Nanobody mutations against a helix-turn-helix transcriptional regulator

Target, a helix-turn-helix transcriptional regulator: MKNPIPERLKQARKKAKLSQKSLGESIGMDASSASPRMNQYEKGKHAPDVQTLKLIADELGVPLNYFFCEDESSAELACMIYEMTESERRNLLQH

Starting nanobody, numbered sequentially along its chain: QVQLVQSGGGLVQAGGSLRLSCAASVRTFSDYYMGWYRQAPGKQRELVADILDPDIIYYADSGKGRFTISRDNAKNTVYLQMNRLKPEDTAVYYCHAQNAGSPTDNAWGQGTQVTVSS

Computed backbone of the complex, before any changes:
Amino acid sequence: MKNPIPERLKQARKKAKLSQKSLGESIGMDASSASPRMNQYEKGKHAPDVQTLKLIADELGVPLNYFFCEDESSAELACMIYEMTESERRNLLQH
Amino acid sequence: QVQLVQSGGGLVQAGGSLRLSCAASVRTFSDYYMGWYRQAPGKQRELVADILDPDIIYYADSGKGRFTISRDNAKNTVYLQMNRLKPEDTAVYYCHAQNAGSPTDNAWGQGTQVTVSS
């Protein structure tokens, strides 16, 4: 099992303190089906497409590439870079 | 655009049966959750049953054991067989299609009234 999306989704949702129902509703799922359908994503039984991952990322306050980070340190770095100001990012790029 | 056309509602005596149908205009029908929802006067819309494939089927408690959802992917059609109907099943029934990978790609049918008299 090499797909990081289910675990990253669960981690970010829990950190944001959102239920599966709330998150599912925010991306177009009906209130009465949102929880089990979001759970299908977190179990890896069905995959969101990239556009849906972008909507989820925006709701959870994480960058889109976070969902593709295979190890925890890469995921943490992606979030740190995302939270930087443009000036801070430019400073990192200078040598 | 997804378009849904419903048929099969009506008036029935308690204990009777009805079969609802919903035909979808989509290119890849098998990618869609097809579901039946209902809304009684003064109540919130609730999921009755939905199906993505034979391994992913859901029934709400209110109709479990009495209602059967099925789909025919060759005809782009979903069905709800409702048996042993009760007055409490009286509601407007809506077909819903939602792309499993892209939830914003969804549509509702026009609704059909099911009325169960005692």
């Amino acid at each position: 099992m090499k797909n990081p999306i289910p675990e990253r989704l669960k981690q970010a949702r829990k950190k944001a303190k959102l239920s599966q129902k709330s998150l599912g509703e925010s991306i177009g799922m009906d209130a009465s089906s949102a929880s089990p359908r979001m759970n299908q994503y977190e179990k890896g039984k069905h995959a969101p497409d990239v556009q849906t991952l972008k909507l989820i990322a925006d709701e959870l306050g994480v960058p889109l590439n976070y969902f593709f980070c295979e190890d925890e340190s890469s995921a943490e770095l992606a979030c740190m870079i995302y939270e930087m100001t443009e000036s801070e990012r430019r400073n990192l790029l200078q040598h | 655009q997804v378009q849904l056309v419903q048929s099969g509602g009506g008036l029935v005596q308690a204990g009777g049966s009805l079969r609802l149908s919903c035909a979808a205009s989509v290119r890849t029908f098998s990618d869609y959750y097809m579901g039946w929802y209902r809304q009684a006067p003064g109540k919130q819309r609730e999921l009755v049953a939905d199906i993505l494939d034979p391994d992913i089927i859901y029934y709400a408690d209110s109709g479990k054991g009495r209602f059967t959802i099925s789909r025919d992917n060759a005809k782009n059609t979903v069905y709800l067989q409702m048996n042993r109907l009760k007055p409490e099943d009286t509601a407007v029934y809506y077909c819903h299609a939602q792309n499993a990978g892209s939830p914003t790609d969804n549509a509702w049918g026009q609704g059909t009234q099911v009325t169960v008299s005692s």

Nothing here is measured in a lab: structures are predicted, and each effect is judged by a computed interface score.

1. What do Gln98→Ala and Gly101→Tyr do in the nanobody's CDR3? Gln98 hydrogen-bonds to target Gly28 and Arg37 and touches Met29, while Gly101's backbone bonds to target Asp49 and Thr52. The pair is predicted to be strongly deleterious, and no reliable binding pose emerges. Alanine cannot make glutamine's side-chain bonds, and tyrosine may crowd a close backbone approach.

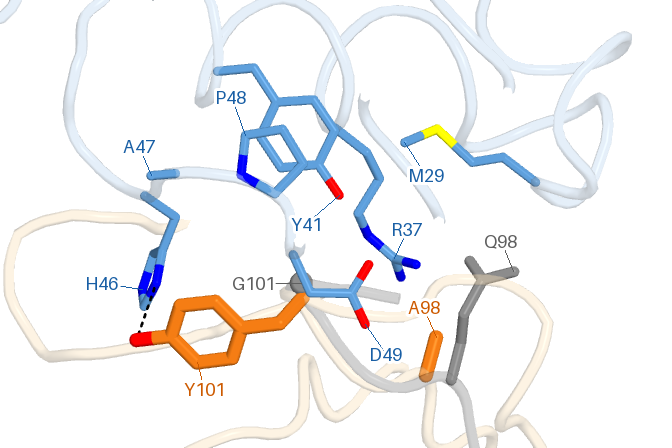
Gln98→Ala and Gly101→Tyr near target Arg37 and Asp49, with old side chains gray, new ones orange and target residues blue. These views use one predicted model apiece and draw its polar contacts as dashes; the text counts only contacts that most of the models share.

2. How do Tyr33→Trp in CDR1 and Pro103→Phe in CDR3 fare? Tyr33 rests against target Arg37, and Pro103 against target Ile27, Met29 and Thr52. The predicted effect is neutral, so the baseline stays. Both rings reach more of the target, but the pose shifts and the nanobody's framework loses its links to target Asp30, perhaps cancelling the gain.

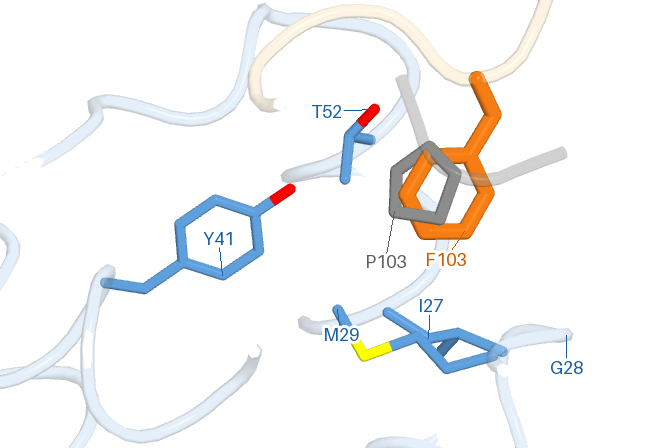
Pro103→Phe beside target Ile27, Met29 and Thr52.

3. What about Pro103→Thr alone, at that same Ile27, Met29 and Thr52 patch of the target? It is far inferior by the score, with no dependable pose. A hydroxyl may suit this largely greasy patch poorly, or the loop may miss proline's rigidity.

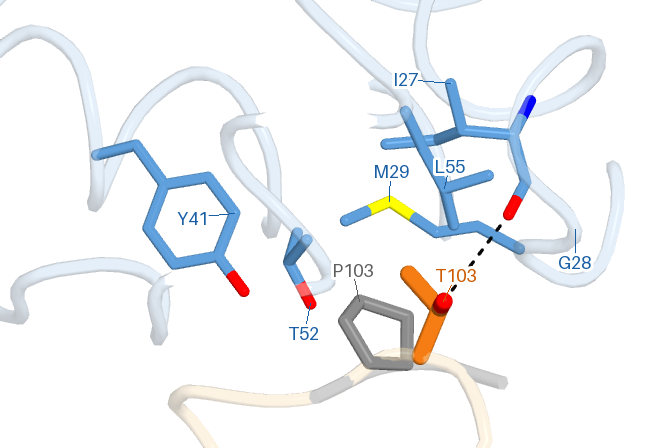
Pro103→Thr beside target Ile27, Met29 and Thr52.

4. What follows from Ile56→Gln and Tyr58→Leu in CDR2? Ile56 only grazes target Gln40, and Tyr58 has no consistent contact. The pair is predicted to be beneficial and becomes the baseline. Gln56 hydrogen-bonds to target His46, and Leu58 makes a nonpolar contact with target Pro36. Either could explain the gain.

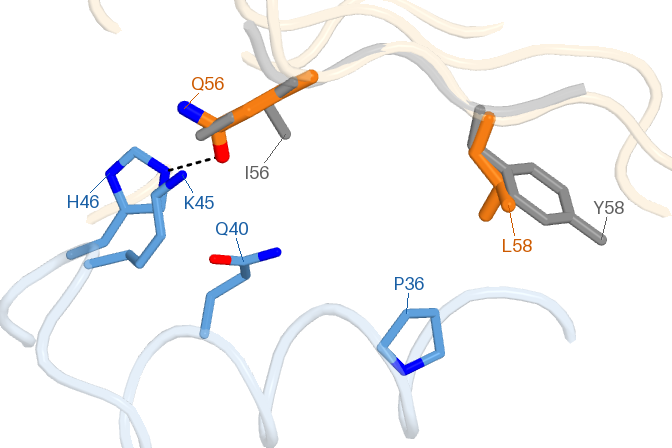
Ile56→Gln and Tyr58→Leu near target Pro36, Gln40 and His46.

5. How does the baseline take Asp50→Trp in CDR2 with Gly101→Asp? Asp50 forms a salt bridge with target Arg37, and Gly101 bonds to target Asp49 and Thr52. The prediction is strongly deleterious, and the complex cannot be placed reliably. Tryptophan removes a charge partner, while the new aspartate may be repelled by target Asp49.

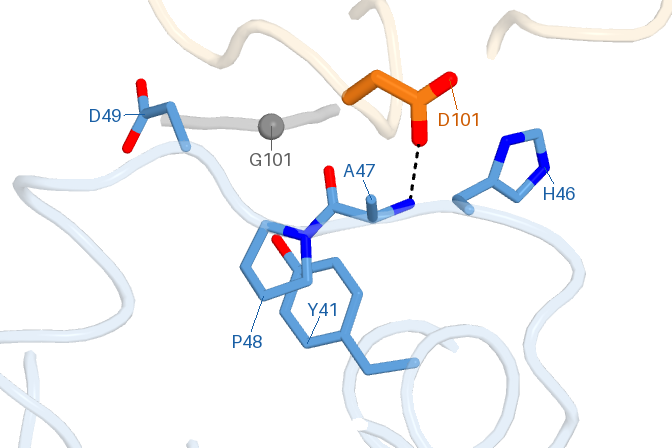
Gly101→Asp near target His46 and Asp49.

6. What happens with Asp50→Leu and Pro103→Gly, which replace the partner of target Arg37 and the ring against target Ile27, Met29 and Thr52? By the score, this variant is far inferior. Leu50 touches target Ser33 but offers no charge, and Gly103 has only a backbone bond to target Thr52. Losing both salt bridge and nonpolar packing probably explains the drop.

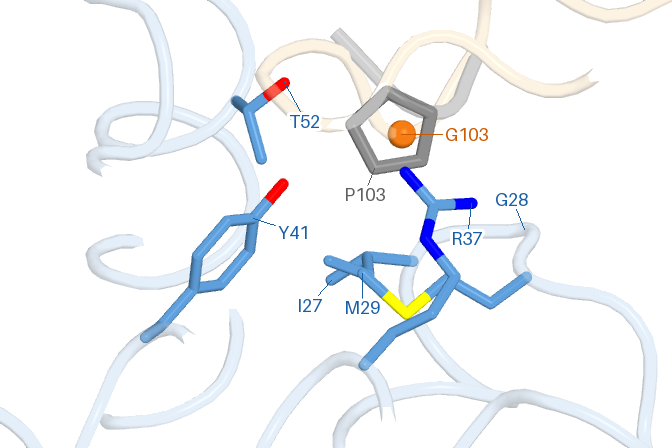
Pro103→Gly near target Ile27, Met29 and Thr52.

7. Where do Pro103→Tyr and Asn106→Gly lead in CDR3? Pro103 covers the target's Ile27 and Met29 patch, while Asn106 just brushes target Gly28. Together they are predicted to be strongly deleterious, leaving no trustworthy pose. Phenylalanine was tolerated at 103 in trial 2, so tyrosine's hydroxyl or a loop loosened by glycine seems likelier to blame than bulk.

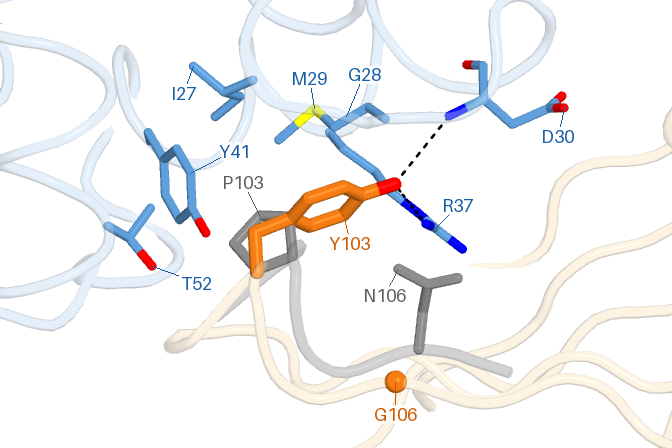
Pro103→Tyr and Asn106→Gly near target Ile27, Gly28 and Met29.

8. What comes of Pro103→Glu and Thr104→Arg? Pro103 sits on that same patch, and Thr104 lightly touches target Ile27 and Leu55. The result is far inferior by the score. Arg104 hydrogen-bonds to target Gln51, but Glu103 gives up target Ile27, and framework Arg45 loses its salt bridge to target Asp30. A charge beside nonpolar residues is plausibly costly.

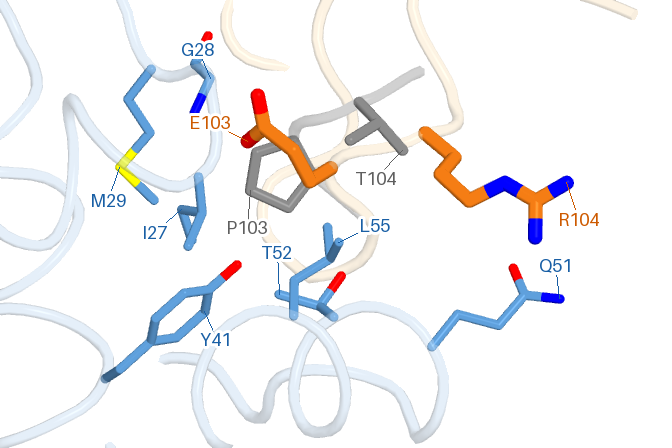
Pro103→Glu and Thr104→Arg near target Ile27, Met29 and Gln51.

9. How do Tyr33→Glu and Asp50→Phe perform, given that Tyr33 leans on target Arg37 and Asp50 pairs with its charge? They are predicted to be strongly deleterious. Glu33 takes over the salt bridge and Phe50 lies against the arginine, but the nanobody's Arg45 loses target Asp30. The acid and the ring apparently cannot simply trade places.

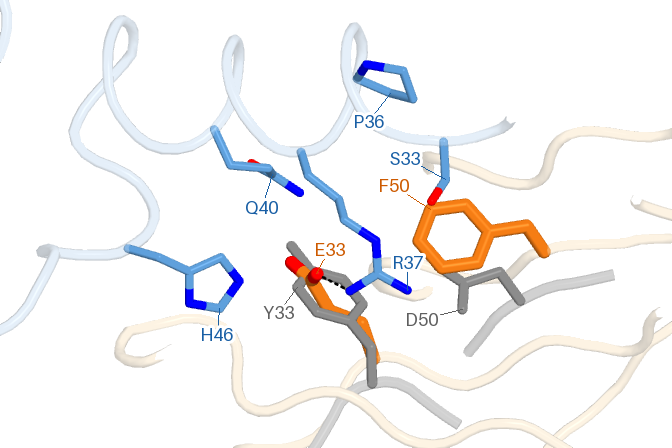
Tyr33→Glu and Asp50→Phe around target Ser33 and Arg37.

10. What is the effect of Asp50→Tyr and Leu58→Val, whose original residues contact target Arg37 and Pro36, respectively? The score rates the pair far inferior. Tyr50 touches target Ser33 without replacing the salt bridge, and the shorter Val58 no longer holds Pro36. Both losses may contribute.

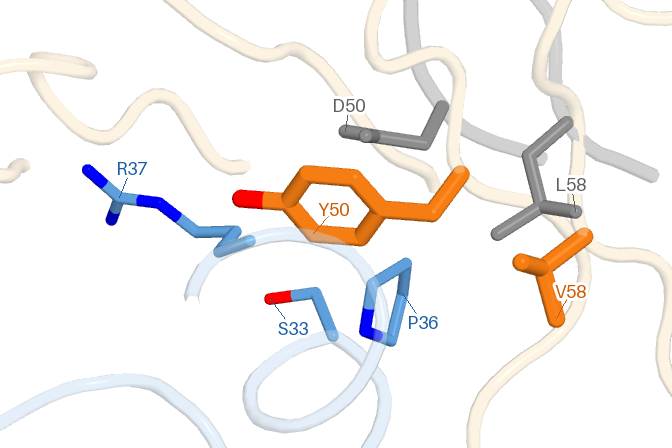
Asp50→Tyr and Leu58→Val near target Ser33, Pro36 and Arg37.

11. What about Tyr33→Gly with Leu52→Gly in CDR2, where the original side chains lie against target Arg37 and His46, respectively? A strongly deleterious effect is predicted, with no credible pose. Removing both side chains probably leaves a gap in the interface and loosens the loops.

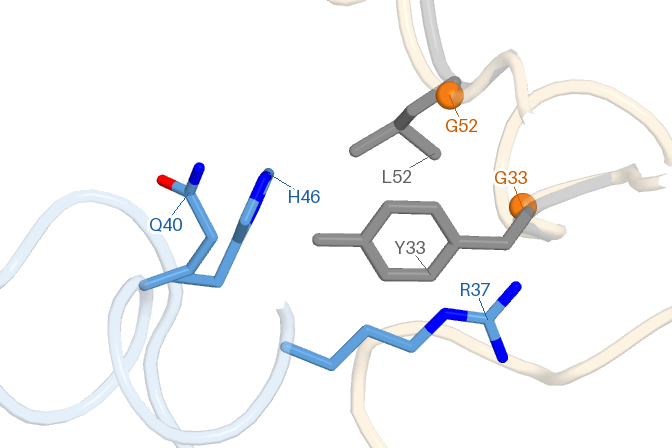
Tyr33→Gly and Leu52→Gly, laid onto the earlier design's pose, near target Arg37 and His46.

12. How does Asp50→Glu fare with Leu58→Val, again altering the partners of target Arg37 and Pro36? This variant is far inferior by the score. Glu50 keeps the salt bridge, but Val58 loses Pro36, and framework Tyr37 loses its bond to target Ser33. Keeping the charge is not enough here; the longer acid or the shorter Val58 could be responsible.

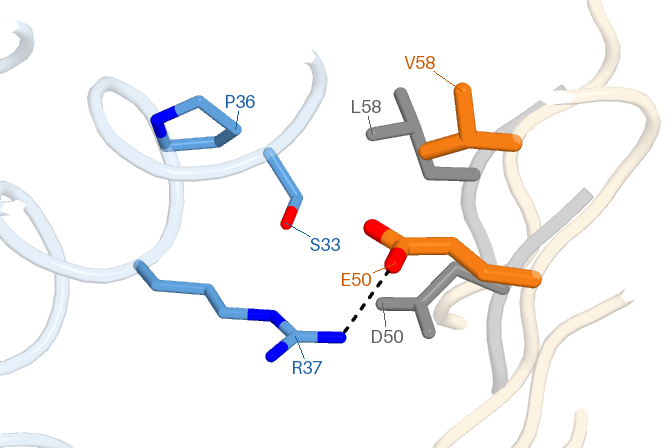
Asp50→Glu and Leu58→Val near target Pro36 and Arg37.

13. What does Gln98→Arg do alone, replacing the hydrogen-bond partner of target Arg37 and the Gly28 backbone? It is predicted to be strongly deleterious, and no pose is convincing. A longer, positive side chain probably crowds and repels the target's arginine.

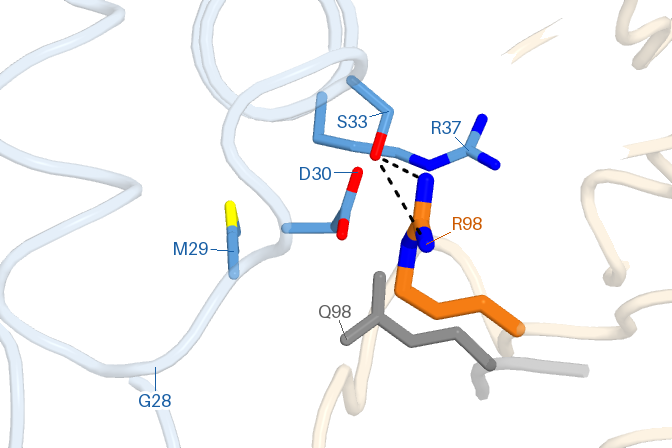
Gln98→Arg near target Gly28 and Arg37.

14. What happens when Gln56→Ile restores the starting residue in place of one that hydrogen-bonds to target His46? The change is predicted to be neutral, and Gln56 stays. Ile56 rests on target Gln40 instead. Since this variant differs from the start only by Leu58, that leucine probably supplies most of trial 4's gain.

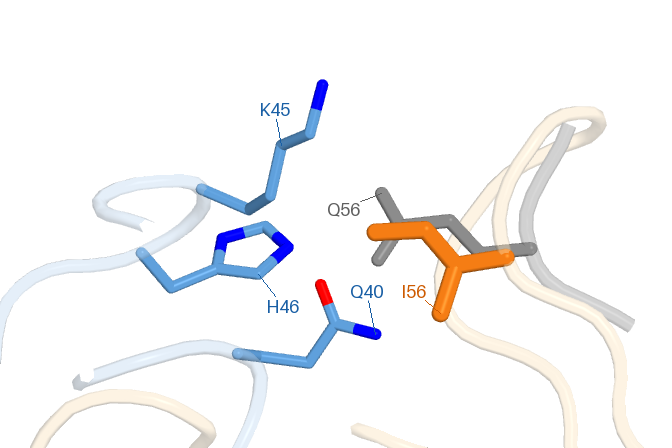
Gln56→Ile near target Gln40 and His46.

15. How do Pro103→Val and Thr104→Ser compare with the baseline? Pro103 meets target Ile27, Met29 and Thr52, and Thr104 skims target Ile27 and Leu55. The pair is superior by the score and is carried forward. Val103 keeps proline's contacts and adds a backbone bond to Thr52, while Ser104 grazes target Gln51. Nanobody Asp55 also gains a salt bridge to target Lys45. Valine may help by combining nonpolar packing with a backbone NH, though the two mutations are not separated.

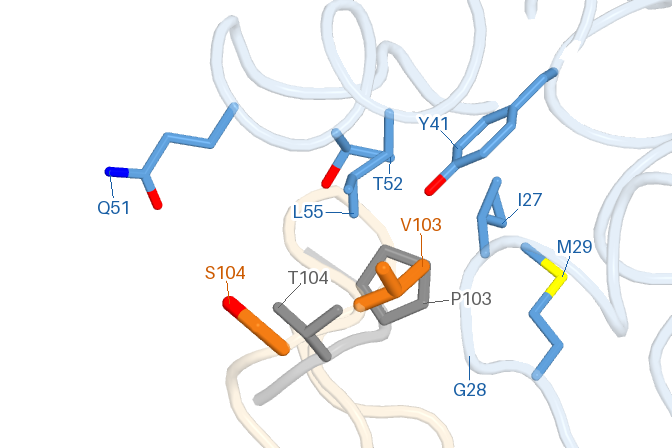
Pro103→Val and Thr104→Ser near target Ile27, Met29, Gln51 and Thr52.

16. What does Tyr33→Phe do to the ring lying against target Arg37? The mutation is predicted to be deleterious. Phe33 touches target Arg37, Gln40 and His46, but the nanobody's Leu52 leaves His46 and its Asp55 loses target Lys45. These polar surroundings may prefer a ring with a polar group, though the contacts do not settle it.

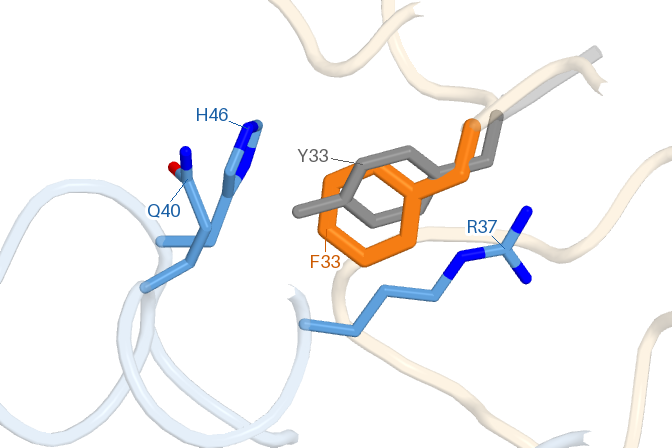
Tyr33→Phe beside target Arg37, Gln40 and His46.

17. What follows from Gly101→Glu and Val103→Glu? Gly101 bonds to target Asp49 and Thr52, and Val103 contacts target Ile27, Met29 and Thr52. The variant is far inferior by the score and has no reliable pose. One acid would sit near a like charge and the other on a greasy patch, both probably unfavorable.

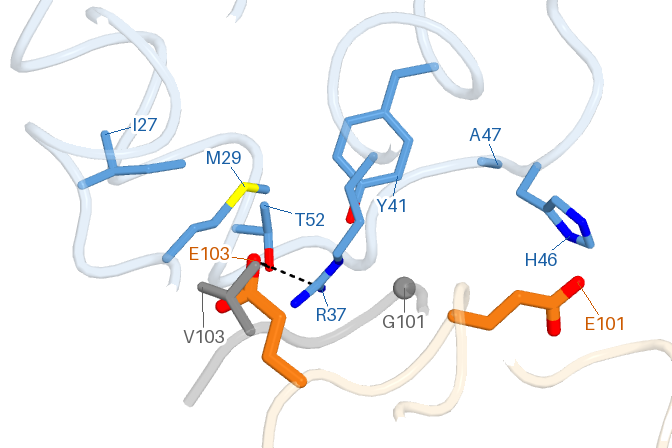
Gly101→Glu and Val103→Glu near target Ile27, Met29 and Thr52.

18. How does Tyr33→Trp fare alone, replacing the ring against target Arg37? It is predicted to be beneficial and joins the baseline. Trp33 spans target Met29, Arg37, Gln40, Tyr41 and His46, and hydrogen-bonds to Gln40. A broad ring with a polar NH seems to suit this mixed surface. In trial 2, Phe103 or the different background may have masked the benefit.

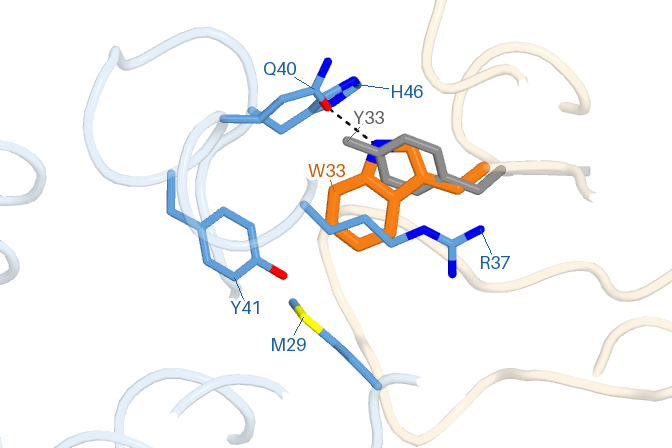
Tyr33→Trp beside target Met29, Arg37, Gln40, Tyr41 and His46.

19. What do Gln98→Met and Ser102→Phe bring to CDR3? Gln98 hydrogen-bonds to target Gly28 and Arg37, and Ser102 to target Asp49. The score finds the pair inferior. Met98 touches target Met29, and Phe102 lies against target Asp49 and Gln51, but this packing apparently fails to repay the lost hydrogen bonds.

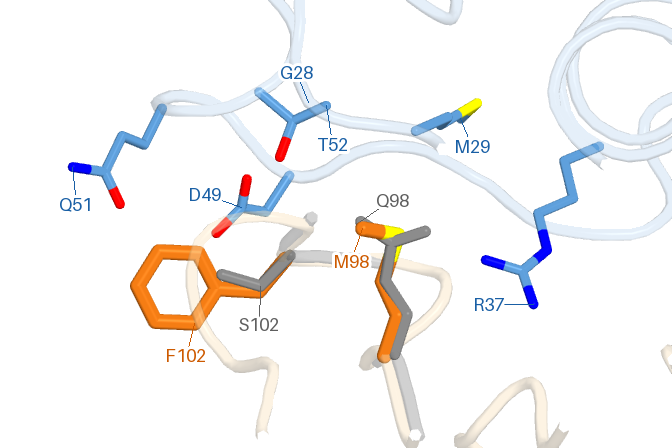
Gln98→Met and Ser102→Phe near target Met29, Arg37, Asp49 and Gln51.

The best design comes from trial 18, carries Tyr33→Trp, Ile56→Gln, Tyr58→Leu, Pro103→Val and Thr104→Ser, and is far superior to the start by the score: QVQLVQSGGGLVQAGGSLRLSCAASVRTFSDYWMGWYRQAPGKQRELVADILDPDQILYADSGKGRFTISRDNAKNTVYLQMNRLKPEDTAVYYCHAQNAGSVSDNAWGQGTQVTVSS

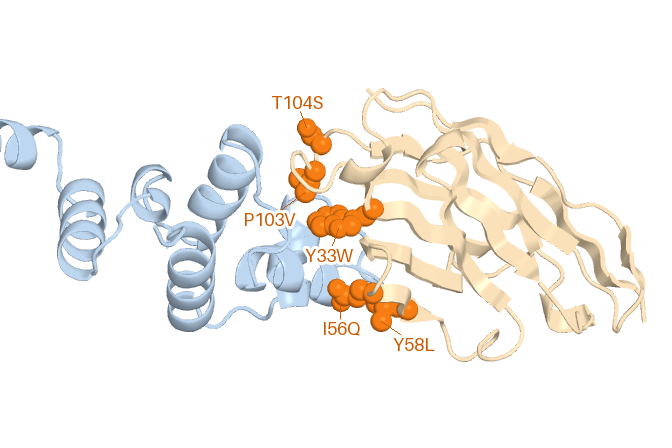
The final complex, with the target pale blue, the nanobody pale orange and side chains that differ from the start as orange spheres.

The predictions favor surrounding target Arg37 with three nanobody residues: Asp50 for a salt bridge, Gln98 for hydrogen bonds, and Trp33 for broad packing plus a bond to target Gln40. They also favor leucine at nanobody position 58 against target Pro36, with Leu52 packing nearby, while position 56 accepts glutamine or isoleucine. In CDR3, they favor Gly101 and Ser102 bonding to target Asp49, and a nonpolar residue at 103, best seen with valine alongside Ser104, against target Ile27 and Thr52.

The predictions disfavor arginine at 98, phenylalanine at 33 and threonine at 103. Replacing Asp50 or Gly101, shortening Leu58 and putting a charge at 103 also look unwise, although those changes appear only in pairs.